A tryptophan sits just ahead of the Cys-Gly-Pro-Cys motif of this target, a thioredoxin domain-containing protein from Rothmandenesvirinae, and a helix of an 82-residue minibinder lies against it. The structures and outcomes that follow are all computed, the product of prediction with no laboratory measurement behind them.

Target sequence: MIQKHNKESLKQTLQEHAEVVVRFTAEWCGPCKAFAPAFNEVATDANNNGITFLVIDADANPDITAEYGVRGLPSVLFFIHGQVVGRVAGAMTAEKFREVVSKQFNR

Starting binder sequence: NFEELKKEVKALLKELNKKVEAAEEADDPDAAELFKKYQDKRFDVREIEVKAKKAGDEGSPEMKELKERLRKIRKELNEILN

This is the structural model for those sequences.
């Protein structure tokens, strides 16, 4: 499930869902545009139905972006029970991203 | 003043973004490095904007420090663009 979030809805999502993946992006970020299809492919994979996938615009959400120390885009943060358990930076293929997601959540 | 300095810095960022986009379209091997420079400055300016809203007072020590940071960014952007 892919949703665009702000600070309040991110906080609520992290409370409600055990396994959350958050992608930080921005309109000015060319690599972010290149990564989006791979992210969406993995996010809609039936094997990942228990994982919540979110997208946050770093420009629209500077407080969230700063809170999690995001200074490179694209960045993906992985949460278990509201705690960051991992992060990766840079665009990657759907195949590589699928491997990363599986590893972060021990699937 | 802070708002005028911010406008100047944002104009330079827009120029740098155009160079990044052109380098990416041309598959220039230096595009990734140029993007990283743009990205770093963009995040620095966003941080300054957020802090300035919280500070509020033009004459405060915090605002004076934020202006100095913008002047430094302006200098660095001019160096990158020239």
């Amino acid at each position: 499930m892919i949703q665009k979030h702000n600070k309040e809805s991110l906080k609520q999502t992290l409370q409600e869902h055990a396994e959350v993946v958050v992608r930080f992006t921005a309109e000015w970020c060319g690599p972010c545009k290149a990564f989006a299809p791979a992210f969406n492919e993995v996010a809609t994979d039936a094997n990942n139905n228990g994982i919540t996938f979110l997208v946050i615009d770093a420009d629209a959400n500077p407080d969230i972006t700063a809170e999690y120390g995001v200074r490179g885009l694209p960045s993906v943060l992985f949460f278990i029970h509201g705690q960051v358990v991992g992060r990766v930076a840079g665009a990657m293929t759907a195949e590589k991203f699928r491997e990363v997601v599986s590893k972060q959540f021990n699937r | 003043n802070f708002e005028e300095l911010k406008k100047e810095v944002k104009a330079l960022l827009k120029e740098l973004n155009k160079k990044v986009e052109a380098a990416e379209e041309a598959d220039d091997p230096d595009a990734a490095e140029l993007f990283k420079k743009y990205q770093d400055k963009r995040f620095d300016v966003r941080e300054i904007e957020v802090k300035a809203k919280k500070a509020g007072d033009e004459g405060s020590p915090e605002m004076k420090e934020l202006k100095e940071r913008l002047r430094k960014i302006r200098k660095e952007l001019n160096e990158i663009l020239n």

The tryptophan is the target's Trp28, and the binder's second helix meets it with Phe35, Tyr38, Gln39, Arg42 and Phe43. Phe43 also reaches the target's Ala58, Thr65, Arg71 and Leu73, while binder residues Arg46 and Val50 rest on target Pro62. Every mutation is in the binder, and each mutant is compared with the reference, the best design up to that point.

What does R42H do beside the tryptophan? Predicted affinity rises. The binder's Arg42 lies against target Trp28 and forms a salt bridge with target Asp59. Histidine keeps the packing and hydrogen-bonds to both residues, so its compact polar ring may fit this spot better than a long charged chain. Binder Arg46 also settles against Asp59, and binder Glu47 pairs with target Arg71. This mutant becomes the reference.

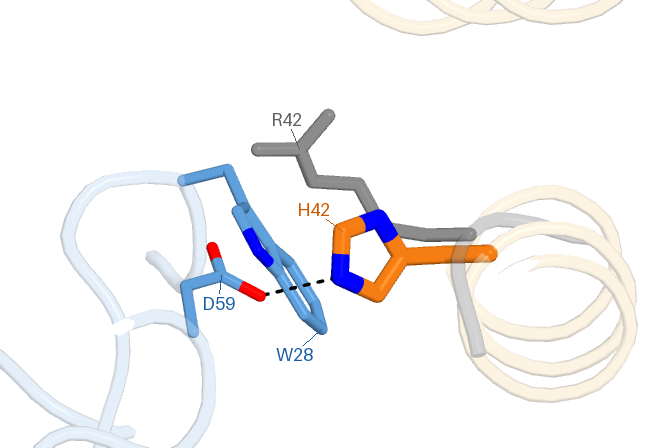
R42H beside Trp28 and Asp59, with the old side chain in gray, the new one in orange and target residues in blue. Dashes in these pictures mark polar contacts in a single prediction; some don't hold up in repeat predictions, and the text doesn't count them.

How does Q39R fare, one turn back along the helix? Computed binding goes down sharply. The binder's Gln39 touches target Trp28 and Gly72 and hydrogen-bonds to the backbone of target Leu73. With arginine, the model cannot place the binder reliably. Plausibly the longer, charged side chain cannot stand in for an amide so close to the target's main chain.

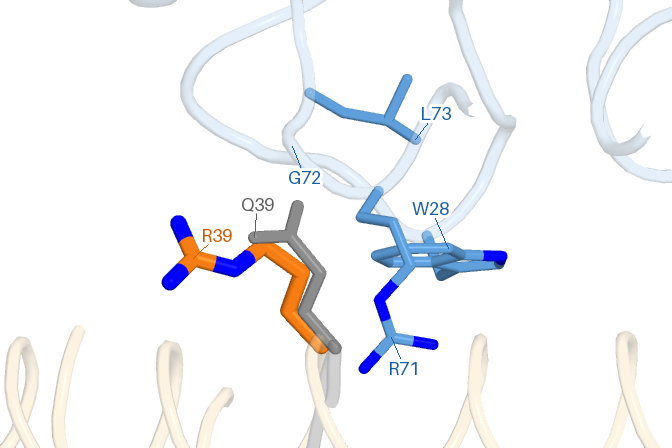
Q39R with the target's Trp28, Arg71, Gly72 and Leu73.

What comes of adding a hydroxyl with F35Y? The mutant ranks lower. Like phenylalanine, the binder's Tyr35 covers target Trp28, Cys29 and Pro31, and it adds a hydrogen bond to the backbone of target Leu73. The contacts alone do not explain the decline, though a hydroxyl can cost more to pull out of water than its new bond repays.

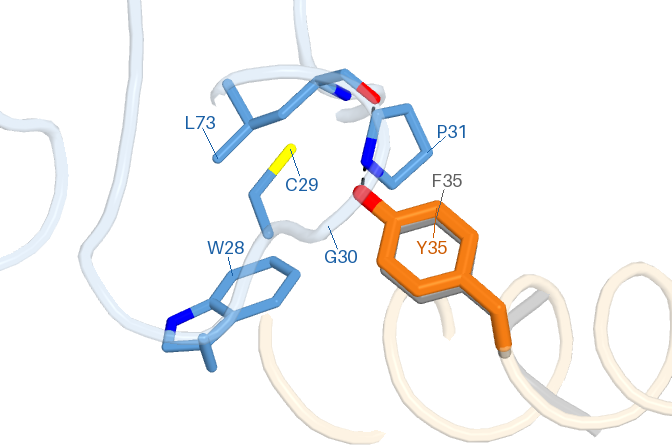
F35Y with the target's Trp28, Cys29, Gly30, Pro31 and Leu73.

And if R46I swaps a charge for a branched hydrocarbon? Predicted affinity increases. In the reference, binder Arg46 leans on target Asp59 and forms a salt bridge with it. Isoleucine gives that up and rests on target Pro62, while binder Phe43 gains target Val70 and binder Val50 gains target Ala66. Nonpolar packing here seems to be worth more than an ion pair. The reference now carries R42H and R46I.

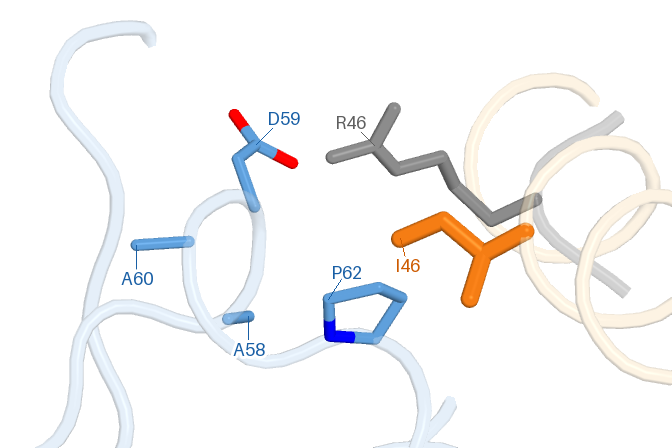
R46I with the target's Ala58, Asp59, Ala60 and Pro62.

What happens when D40Q and H42Q bring in two glutamines? Predicted affinity falls steeply. Binder Asp40 holds target Arg71 through a salt bridge and a backbone hydrogen bond, whereas Gln40 only grazes it. Binder Gln42 stays against target Trp28 but lacks the histidine's hydrogen bonds to Trp28 and Asp59, and binder Phe43 shifts from target Ala58 to Gly72. Either mutation could be responsible.

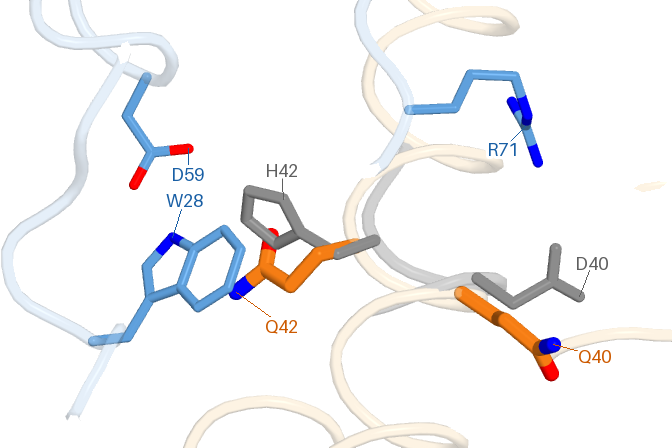
H42Q and D40Q with the target's Trp28, Asp59 and Arg71.

Where does Y38W together with I46K lead? The pair is expected to hurt badly. Binder Trp38 lies on target Trp28 as the tyrosine does, but Lys46 scarcely reaches target Asp59 or Pro62. The packing on target Val70 and Ala66 that arrived with isoleucine disappears, as does the hydrogen bond from binder His42 to Trp28. This fits a nonpolar preference at position 46, although the bulkier ring at 38 may share the blame.

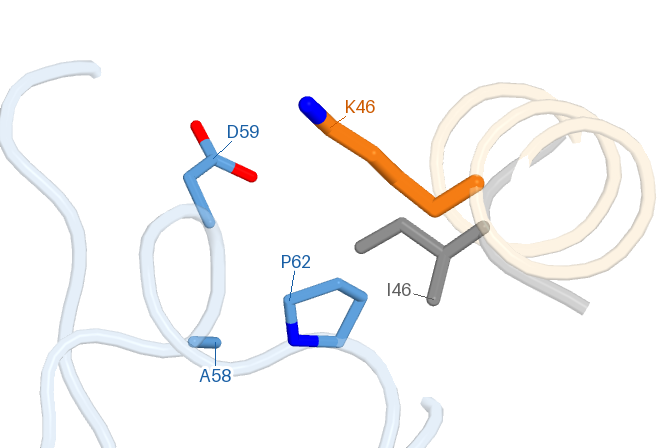
I46K with the target's Ala58, Asp59 and Pro62.

How does the binder take N17M, F35Q and Q39H at once? It ranks far lower, and no dependable complex emerges. Asn17, on the binder's first helix, only brushes target Trp28 in the reference. The other mutations remove the aromatic cover over target Cys29 and Pro31 and the amide that bonds to target Leu73. They are the likelier causes, but their effects cannot be separated.

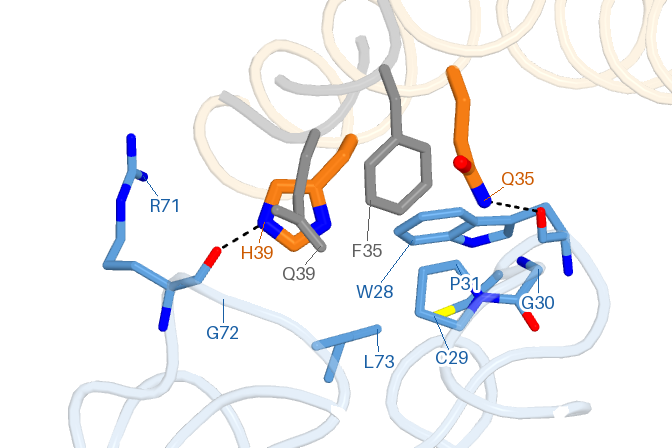
Q39H and F35Q with the target's Trp28 to Pro31 and Arg71 to Leu73.

What does Q39R do now that the reference has Ile46? Computed binding again goes down a long way, this time with a structure to inspect. Binder Arg39 still touches target Trp28 but loses Gly72 and the backbone bond to Leu73. The disturbance spreads, as binder Phe35 leaves target Cys29 and Pro31 and binder Phe43 leaves target Ala58. Glutamine appears to help seat its neighbors too.

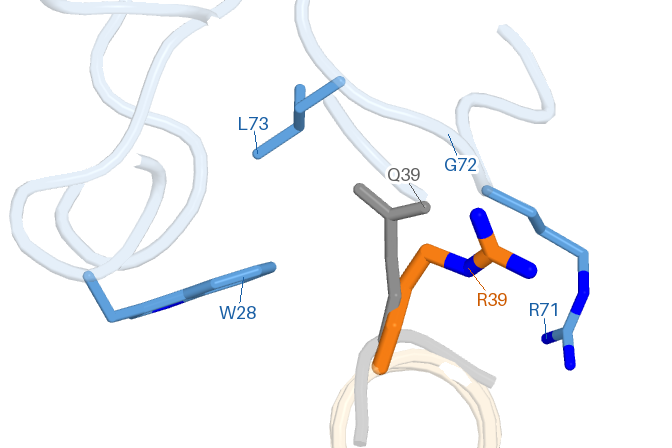
Q39R in the Ile46 background, with the target's Trp28, Arg71, Gly72 and Leu73.

What about Q39K, D40H and F43N in the middle of the helix? Predicted affinity decreases greatly, and the binder's position becomes uncertain. The mutant replaces the glutamine that bonds to target Leu73, an acid paired with target Arg71, and the ring nestled among target Trp28, Ala58, Thr65, Val70, Arg71 and Leu73. Small, polar asparagine is probably a poor filler for that space, though any of these changes could matter.

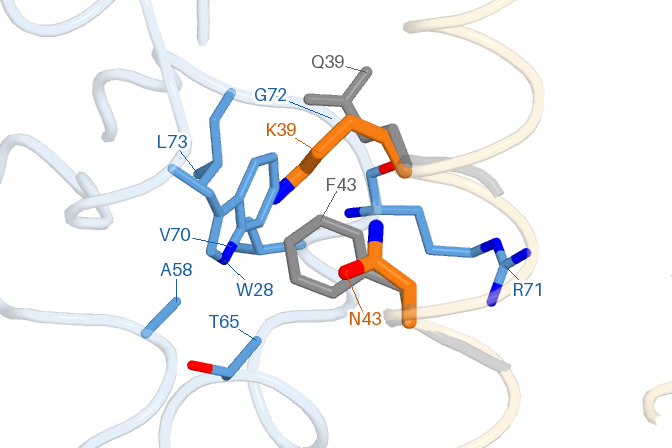
F43N and Q39K laid onto the earlier design's pose, with the target's Trp28, Ala58, Thr65 and Val70 to Leu73.

Both Y38F and F43V put in nonpolar side chains, so how do they fare? The mutant ranks much lower, with no trustworthy docking. Binder position 38, next to target Trp28, loses only a hydroxyl, while position 43 loses its whole ring. Valine is probably too short to span from Trp28 to target Thr65 and Val70, although this pair does not isolate it.

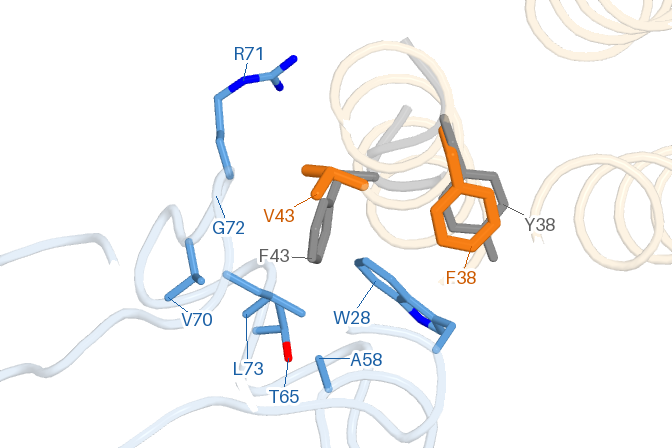
F43V and Y38F with the target's Trp28, Ala58, Thr65 and Val70 to Leu73.

How does F35Y behave alongside Ile46? It is expected to hurt here as well. Binder Tyr35 keeps target Trp28 and again bonds to the backbone of target Leu73, but now lets go of Cys29 and Pro31. Binder Phe43 also trades target Ala58 for Gly72. In both backgrounds the extra hydrogen bond comes with a poorer prediction, suggesting that this patch prefers a purely nonpolar ring.

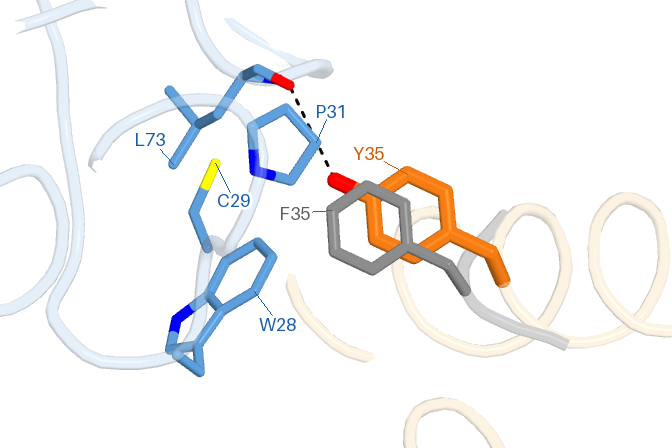
F35Y in the Ile46 background, with the target's Trp28, Cys29, Pro31 and Leu73.

What follows from combining F35L, F43Y and E47A? Predicted affinity falls a great deal, and the model finds no convincing arrangement. The binder loses its ring over target Pro31, takes a hydroxyl into the largely nonpolar site by target Val70 and Leu73, and gives up the acid of Glu47 that pairs with target Arg71. Each is a plausible cost, and none is tested alone.

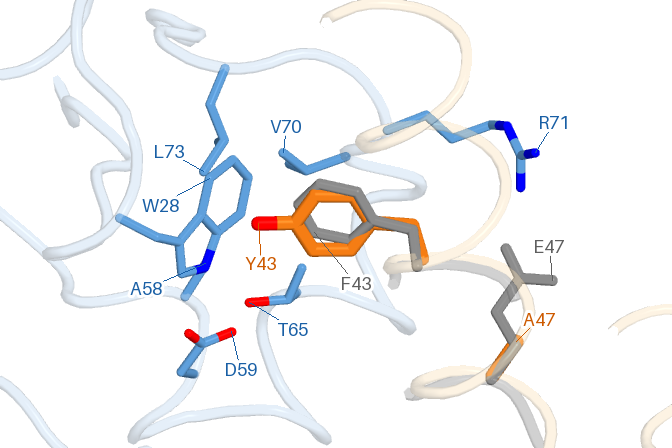
F43Y and E47A with the target's Trp28, Ala58, Asp59, Thr65, Val70, Arg71 and Leu73.

What if I46R restores the arginine, in company with E21Q and E47G? Computed binding goes down. Binder Arg46 regains its salt bridge to target Asp59 and bonds to that residue's backbone, but the packing on target Pro62, Val70 and Ala66 is lost, echoing the earlier comparison with isoleucine. Binder Gly47 cannot pair with target Arg71 and may also loosen the helix. Position 21 has no lasting contact either way.

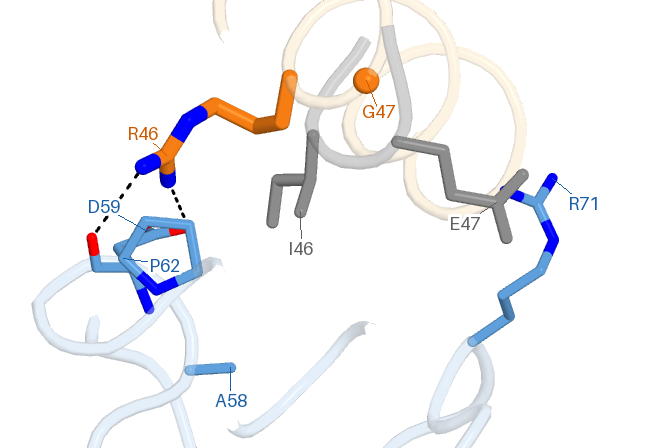
I46R and E47G with the target's Ala58, Asp59, Pro62 and Arg71.

Does E15A, on the binder's first helix, make a difference? Predicted affinity stays about level. Neither glutamate nor alanine keeps up any contact with the target, and alanine sits comfortably in a helix, so there is little reason for the interface to respond. The reference remains the design with R42H and R46I.

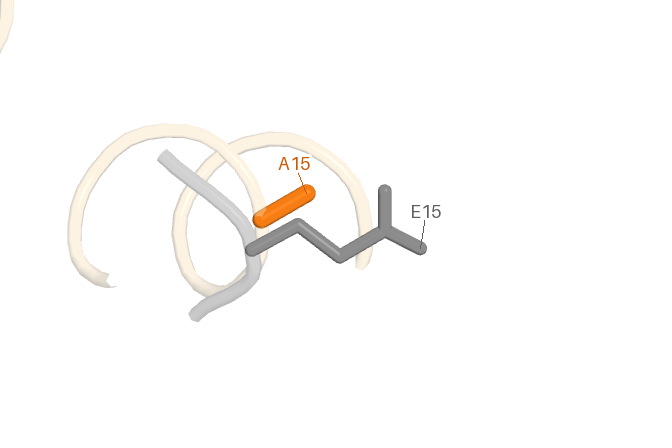
E15A, with no target residue near enough to be drawn.

What is the effect of two leucines, A32L and I46L? The mutant ranks higher. Binder Leu46 keeps target Pro62 and adds Thr65, and binder Glu47 now lies against target Arg71, although binder Phe43 loses target Val70. Leucine branches farther from the backbone than isoleucine and favors helices, which may suit this spot. Binder position 32 stays clear of the target, but an indirect contribution is possible. Both mutations join the reference.

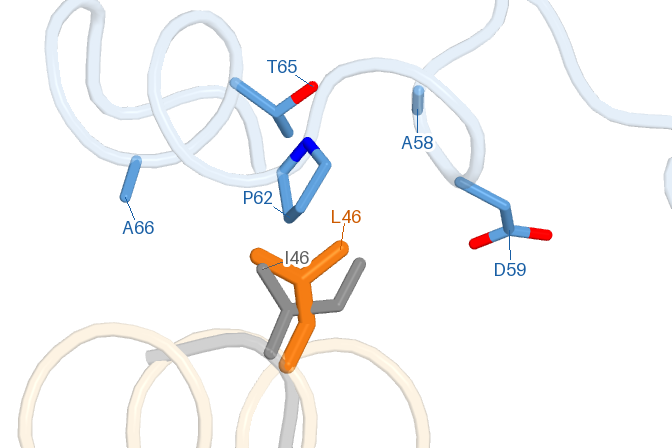
I46L with the target's Ala58, Asp59, Pro62, Thr65 and Ala66.

How do D27G and D57G, in the binder's loops, play out with Y38Q? Computed binding goes up. Binder Gln38 preserves the tyrosine's packing on target Trp28 and adds a hydrogen bond to its backbone. Elsewhere, binder Asn17 packs against Trp28, Phe43 recovers target Val70, and Lys53 pairs with target Asp63. Binder Asp40 releases target Arg71 and His42 releases target Asp59, so those links appear dispensable here. The glutamine is a tempting explanation, but the glycines, though out of contact, may adjust how the helices sit. All three mutations are kept.

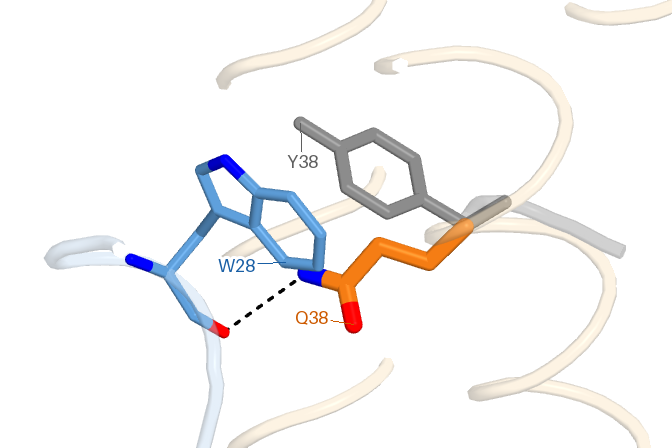
Y38Q with the target's Trp28.

That mutant is the best design overall. Carrying D27G, A32L, Y38Q, R42H, R46L and D57G relative to the start, it ranks far higher, and its interface is predicted with confidence.

Final binder sequence: NFEELKKEVKALLKELNKKVEAAEEAGDPDALELFKKQQDKHFDVLEIEVKAKKAGGEGSPEMKELKERLRKIRKELNEILN

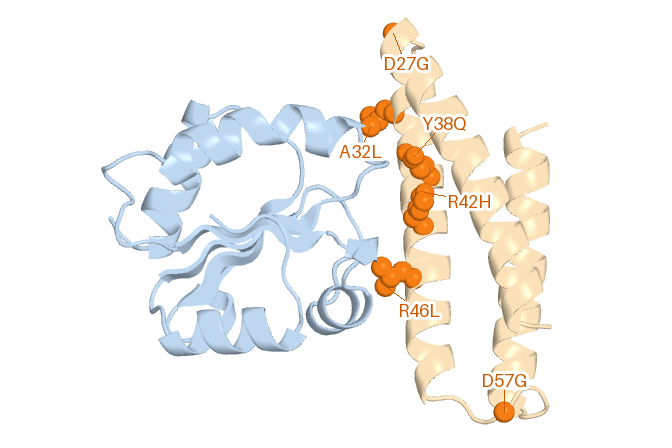
The whole final complex, with the target in pale blue, the binder in pale orange and the side chains that differ from the start as orange spheres.

For this target, the predictions favor a helix that surrounds Trp28 with both nonpolar and hydrogen-bonding side chains. On the binder, that means phenylalanine at 35 over target Cys29 and Pro31, glutamine at 39 bonded to the Leu73 backbone, histidine at 42 bonded to Trp28, and phenylalanine at 43 reaching across to Thr65 and Val70. Glutamine at 38 also fits, though it is seen only with other mutations. Farther along, the predictions favor leucine or isoleucine at 46 against target Pro62, backed by binder Val50. The best design edges this core with salt bridges, from binder Asp44 and Glu47 to target Arg71 and from binder Lys53 to target Asp63.

The clearest things to avoid are arginine at 39, tyrosine at 35 and a long positive side chain at 46. Replacing Phe43 also looks risky, since every mutant that does so, always with other changes, loses a reliable predicted fit. An added hydrogen bond or salt bridge is not expected to help this target's binder when it comes at the price of close packing.